# Minibinder variants against a NERD domain-containing protein

Target, a NERD domain-containing protein from Bacteroidota: MSIDFFTARCSGSSDKRIFGLCDKAHPAKEPAYIDEDNGKDWIAVIENNNRETVQFIAVDHCIDLLKVDGKMDSRCDGMLYYNTTVIFVELKERSGLGNEWVKDGEKQLRATIKHFEQEAEAVNYTFKKAYIANSGHPKFKTTQAGRMEQFLADTGYVLRIENRIAID

Starting binder: NPALRRKIIFVYQRVAVLAQVVRQEKAEYEDLVGPDWRQRVGYYPELDTEAGRQEKIRYTKGEIDFYSRMYRLVLPELERLLAEEAS

Here is the predicted structure of the unmutated complex.
Amino acid sequence: MSIDFFTARCSGSSDKRIFGLCDKAHPAKEPAYIDEDNGKDWIAVIENNNRETVQFIAVDHCIDLLKVDGKMDSRCDGMLYYNTTVIFVELKERSGLGNEWVKDGEKQLRATIKHFEQEAEAVNYTFKKAYIANSGHPKFKTTQAGRMEQFLADTGYVLRIENRIAID
Amino acid sequence: NPALRRKIIFVYQRVAVLAQVVRQEKAEYEDLVGPDWRQRVGYYPELDTEAGRQEKIRYTKGEIDFYSRMYRLVLPELERLLAEEAS
Repeated sequence: MSIDFFTARCSGSSDKRIFGLCDKAHPAKEPAYIDEDNGKDWIAVIENNNRETVQFIAVDHCIDLLKVDGKMDSRCDGMLYYNTTVIFVELKERSGLGNEWVKDGEKQLRATIKHFEQEAEAVNYTFKKAYIANSGHPKFKTTQAGRMEQFLADTGYVLRIENRIAID
Repeated sequence: NPALRRKIIFVYQRVAVLAQVVRQEKAEYEDLVGPDWRQRVGYYPELDTEAGRQEKIRYTKGEIDFYSRMYRLVLPELERLLAEEAS
């Protein structure tokens, strides 16, 4: 069964030099969204210095990704795309010292990417990236090098662990 | 040979995305160390102090080293596959 990742129902776009991705607090169970106005709520910060028109599609709370057994699969929050670039994004707001949010985010990204890569449209994208964006830990963490190496080997996507996402 | 072509595409995409990320990190590094970095680099809280800026520079240089190493591991595989196709 084909999955339409490019649904208009949960879409947004921005051409601002800087904008954010937001998620609503539990128990809202609503899709993630673009915000252009209020930086204090941004979980991920999109740096779009060339003012590309960047498209966003929410995945969680919008697109049903089913496992082979018919049960709901794990999902990341959404995807950004422009030109031949696709970026899957997991949004976290965790401030603790542990790395469980990295492990959880990786699972969500891997599951979402697996479904996306089964769709015909995946061949249209050359630059493939995945972000775990945590507003409580915004800096890149080089101590995750082994995880990032394995992610690239398994999926073909470059995993980044930081909340600022560069659009080139 | 369709199987060979599919493998070439898969490896090429890995090479392409790694090259792009290295270029992006090098550009950020150059902006961070330049004389007008306050105008060229987006705001990060650590940039409020010189010590924080030096920490960001160190992490950015670490990112360049990491992705460059990954690029150097993957690129020869692409070259081998292209040579096989040309034969």

All structures and effects on binding described here were computed, not measured.

## 1. V17E

In this binder, V17E was predicted to reduce binding sharply, and it was dropped. The binder's Val17, on helix 1, had rested against target Phe127, Lys128, Lys129 and Val158. With glutamate, the binder could not be placed reliably, probably because this largely nonpolar site would bury the charge.

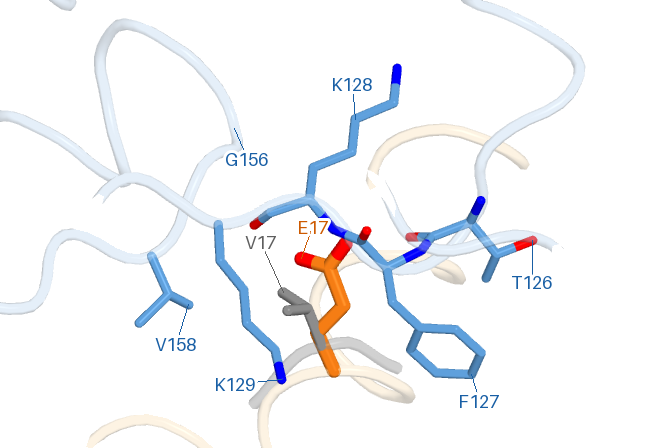
V17E laid onto the earlier design's pose, with the old side chain gray, the new one orange, and target residues including Phe127, Lys129 and Val158 blue. Dashes in these pictures mark polar contacts in a single prediction; the text counts only contacts that most of the models share.

## 2. Q13K

Q13K gave a better predicted binder and became the best design so far. Gln13 had hydrogen-bonded to the target backbone at Tyr125. Lysine kept that bond, added one to the backbone of target Val123 and lay against Thr126. Its longer reach apparently outweighed any repulsion from the target's nearby Lys128.

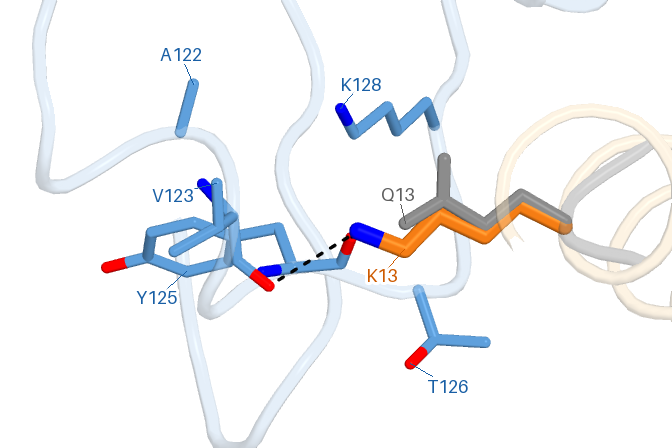
Q13K beside target Val123, Tyr125, Thr126 and Lys128.

## 3. K13M+Q20V

Our model estimated that K13M+Q20V greatly diminished binding, so neither mutation was kept. No dependable binding arrangement emerged. Methionine cannot replace the hydrogen bonds of the binder's Lys13, nor valine those from Gln20 to target Lys129 and Asp168. Either loss could have been responsible.

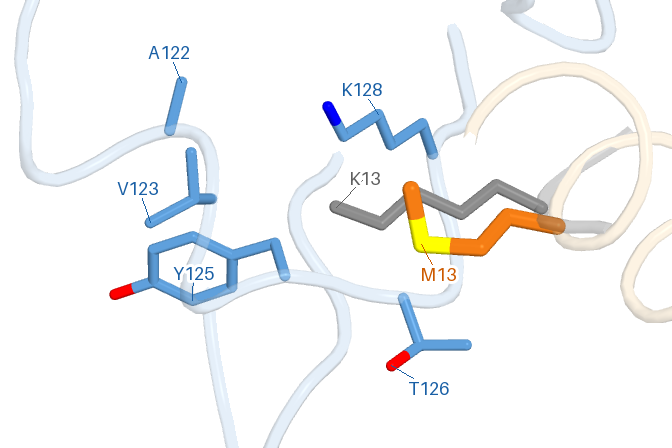
K13M beside target Val123, Tyr125, Thr126 and Lys128.

## 4. E25D+E63Q

The E25D+E63Q variant gained predicted affinity, and both mutations were carried forward. Both glutamates had formed salt bridges with target Arg160. Asp25 kept its bridge, while Gln63, on helix 3, only grazed target Met148 and Arg160. Binder Glu55 and Lys56 also met target Phe140. Removing a negative charge near target Glu162 may have helped, though neither mutation was tested alone.

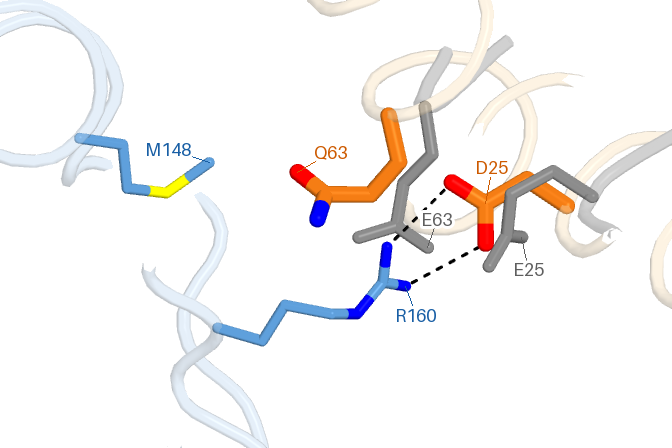
E25D+E63Q with target Met148 and Arg160.

## 5. G42D+Y59R

In the G42D+Y59R variant, modelled recognition of the target was about the same, and the candidate was set aside. In the binder's loop, Asp42 gained a salt bridge with target Arg17 but approached the like-charged Glu47. Binder Tyr59 had touched target Phe140, Lys141, Thr142 and Glu162, whereas arginine lay against the positive Lys139. Gains and penalties may have cancelled.

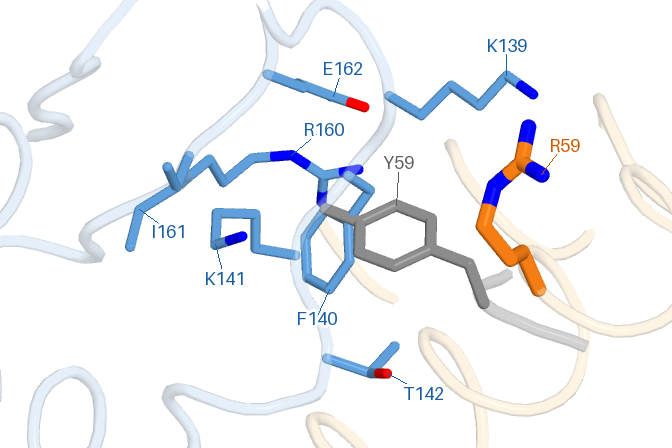
Y59R near target Lys139, Phe140, Lys141 and Glu162.

## 6. V17T+D25E

Following V17T+D25E, computed binding was essentially unaltered, and the pair was not adopted. Threonine, similar to valine in shape, kept its neighbours and hydrogen-bonded to the target backbone at Thr126 and Lys128. Binder Glu25 still paired with target Arg160, although close to the negative Glu162.

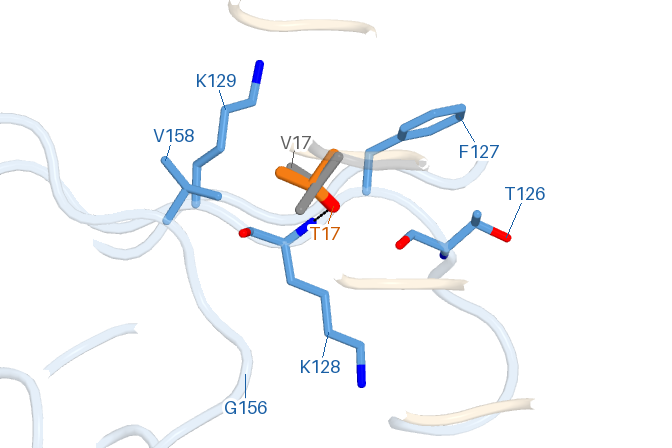
V17T among target Thr126, Phe127, Lys128, Lys129 and Val158.

## 7. Q20W+Q63N

In this binder, Q20W+Q63N did not appreciably alter predicted binding and was left behind. Tryptophan gave up glutamine's hydrogen bond to target Lys129 but spread across Thr85, Phe127, Lys129 and Asp168, possibly an even trade. Binder Asn63, like Gln63, hardly reached the target.

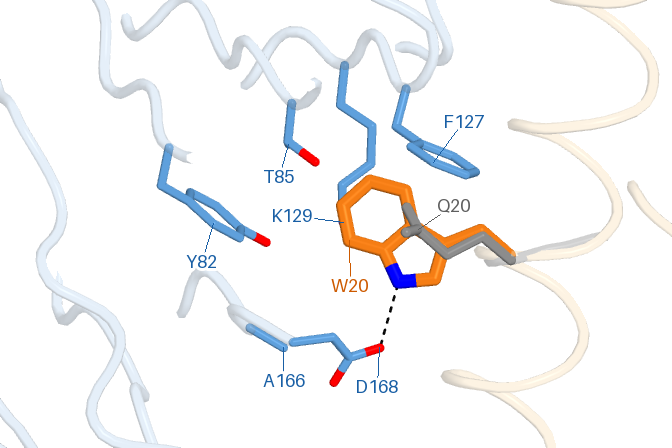
Q20W with target Thr85, Phe127, Lys129 and Asp168.

## 8. D25Q+K56R

D25Q+K56R was predicted to bind more poorly than the best design so far and was dropped. The salt bridge from binder Asp25 to target Arg160 became a hydrogen bond. Arg56 kept lysine's bridge to target Glu162 but lost its contact with Phe140. Either weaker charge pairing or looser packing could explain the decline.

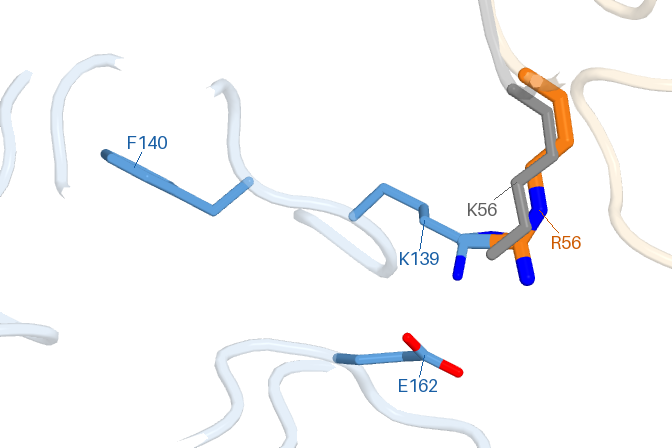
K56R near target Lys139, Phe140 and Glu162.

## 9. V17L+F66Y

Our model estimated that V17L+F66Y diminished binding, so Val17 and Phe66 stayed. Leucine touched the same target residues as valine. Binder Phe66 had covered target Ala145, Met148 and Glu149, but tyrosine retained only Glu149. The hydroxyl may have suited that patch poorly, or leucine's bulk may have shifted the binder.

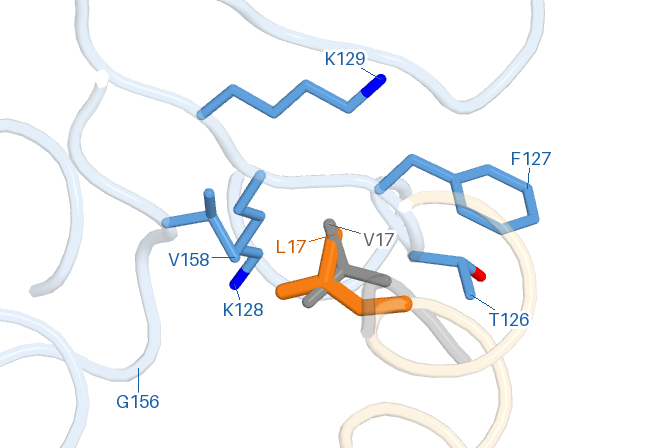
V17L among target Phe127, Lys129 and Val158.

## 10. F10W+V17T

The F10W+V17T variant roughly kept its predicted affinity and was not taken further. Binder Phe10 had made no consistent contact, and tryptophan merely brushed target Ala153. Thr17 again bonded to the target backbone at Thr126 and Lys128, this time losing contact with Phe127.

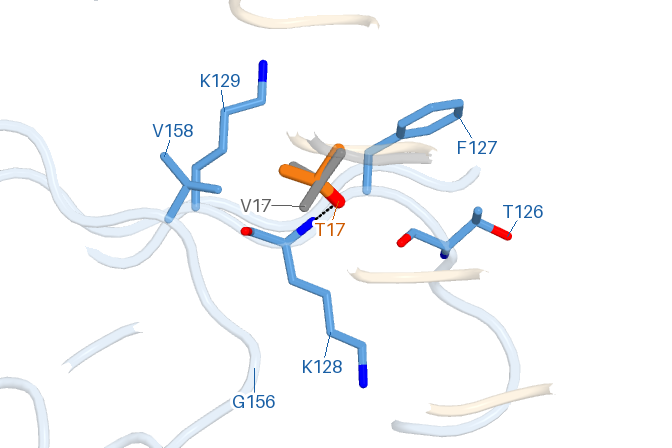
V17T with target Thr126, Phe127, Lys128 and Val158.

## 11. F10Y+R14I

In the F10Y+R14I variant, modelled recognition was better, making it the best design so far. Tyr10 reached target Gly156. Arg14 had touched only that glycine, whereas Ile14 also met target Leu152. Elsewhere, binder Val21 and Gln24 gained contact with target Arg160 and Ala166, respectively. Better nonpolar packing plausibly contributed, though this candidate could not separate the mutations.

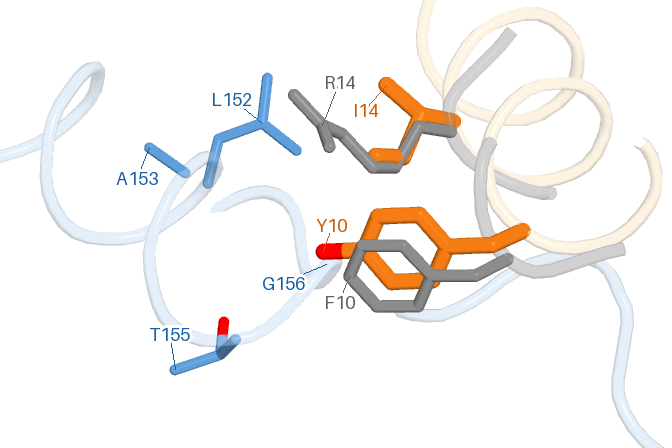
F10Y+R14I beside target Leu152, Ala153, Thr155 and Gly156.

## 12. I14Q

Following I14Q, predicted binding was reduced, and Ile14 was retained. Glutamine still touched target Leu152 and Gly156 and added a hydrogen bond to the Leu152 backbone. However, binder Val21, Gln24 and Glu28 lost their packing against target Arg160, Ala166 and Arg164. The site seemed to prefer a nonpolar side chain over an extra hydrogen bond.

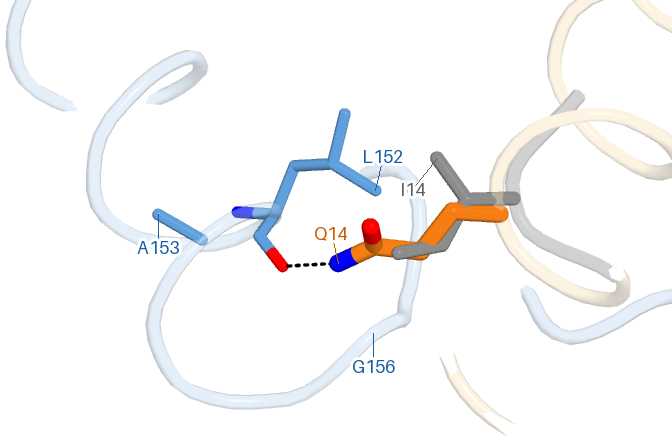
I14Q beside target Leu152, Ala153 and Gly156.

## 13. V17T

In this binder, V17T alone left computed binding about the same, so valine remained. Threonine bonded to the target backbone at Thr126 and Lys128 but lost Phe127. Those bonds may just have repaid the cost of burying a hydroxyl.

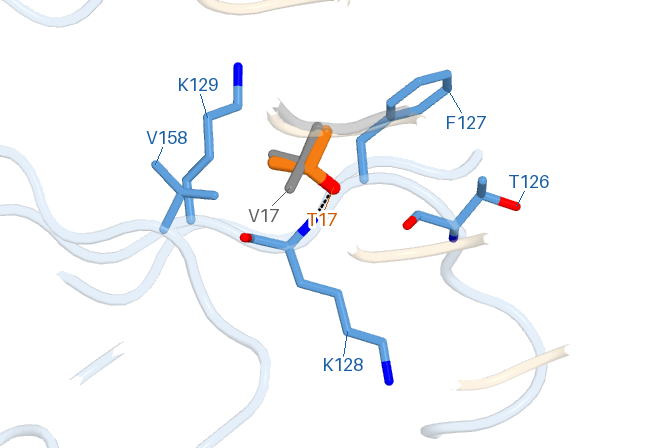
V17T among target Thr126, Phe127, Lys128 and Lys129.

## 14. K13D

K13D gave a far poorer predicted binder than the best design so far and was discarded. Aspartate still touched target Thr126 but lost lysine's hydrogen bonds to Val123 and Tyr125, and binder Ala16 parted from target Phe127. A short carboxylate cannot donate hydrogen bonds to backbone carbonyls, which probably mattered more than relieving the repulsion from target Lys128.

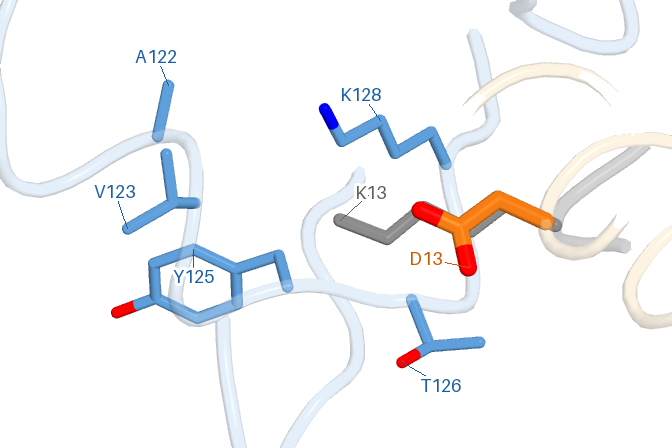
K13D beside target Val123, Tyr125, Thr126 and Lys128.

## 15. I14Q+Q63E

Our model estimated that I14Q+Q63E diminished binding, and neither mutation was kept. Gln14 traded isoleucine's packing against target Leu152 for a backbone hydrogen bond, while Glu63 restored a salt bridge to target Arg160. I14Q had already fared worse alone, and the bridge did not rescue it.

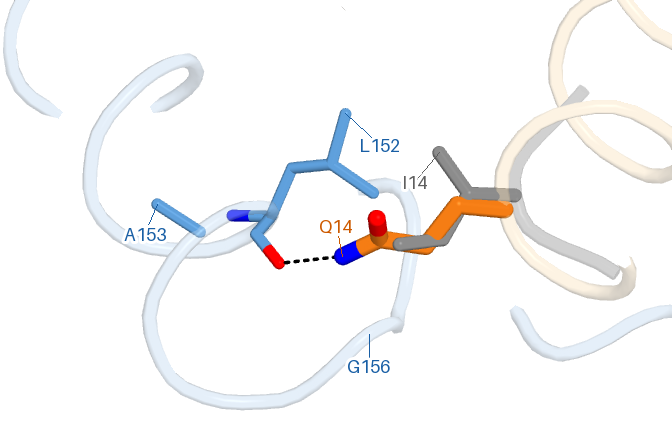
I14Q with target Leu152, Ala153 and Gly156.

## 16. M70W

The M70W variant lost much of its predicted affinity and was rejected. Met70 had leaned on target Glu149, and tryptophan reached Leu152 as well, while binder Val21, Gln24 and Glu28 lost packing. The large ring may have displaced the binder, but the same losses accompanied the neutral V17T, so the contacts did not explain the size of the drop.

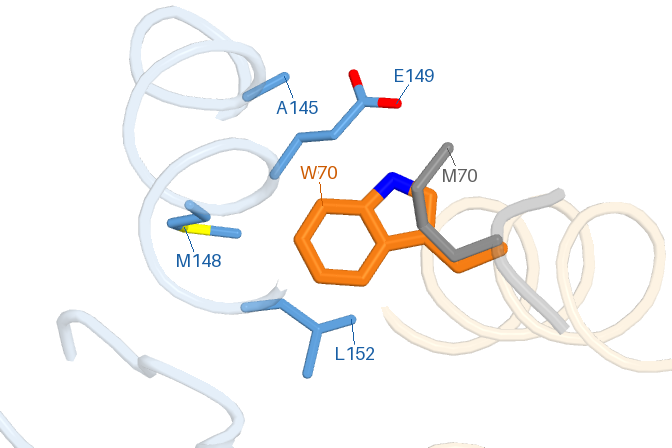
M70W near target Ala145, Met148, Glu149 and Leu152.

## The best design

Candidate 11, carrying F10Y+Q13K+R14I+E25D+E63Q, ranked best overall. Its interface was modelled with confidence, and its predicted binding was far better than that of the start.

Final sequence: NPALRRKIIYVYKIVAVLAQVVRQDKAEYEDLVGPDWRQRVGYYPELDTEAGRQEKIRYTKGQIDFYSRMYRLVLPELERLLAEEAS

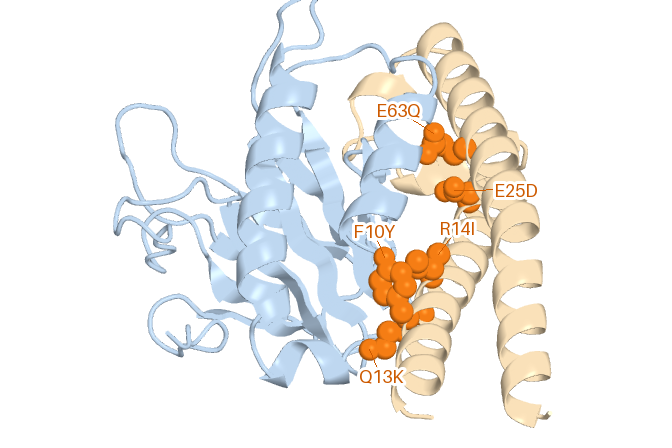
The whole final complex, with the target pale blue, the binder pale orange and side chains that differ from the start as orange spheres.

## What this target wants from a binder

On binder helix 1, the predictions favored a long hydrogen-bond donor, lysine, at position 13 for the target backbone at Val123 and Tyr125. They favored nonpolar isoleucine at 14, alongside Tyr10, against target Leu152 and Gly156, and compact valine or threonine at 17 beside target Val158. Position 20 accepted glutamine or, in a paired change, tryptophan. The best candidates kept an acid at 25 opposite target Arg160.

On helix 3, the favored design combined neutral Gln63 with Phe66 and Met70, the last two facing the target helix around Glu149. The binder's Tyr43, Tyr44 and Tyr67 also lined the interface but were never varied.

The predictions argued most strongly against acids at 13 or 17, tryptophan at 70 and the pair K13M+Q20V. They also disfavored glutamine at 14 and the pairs D25Q+K56R and V17L+F66Y, though no pair's decline could be assigned to a single mutation.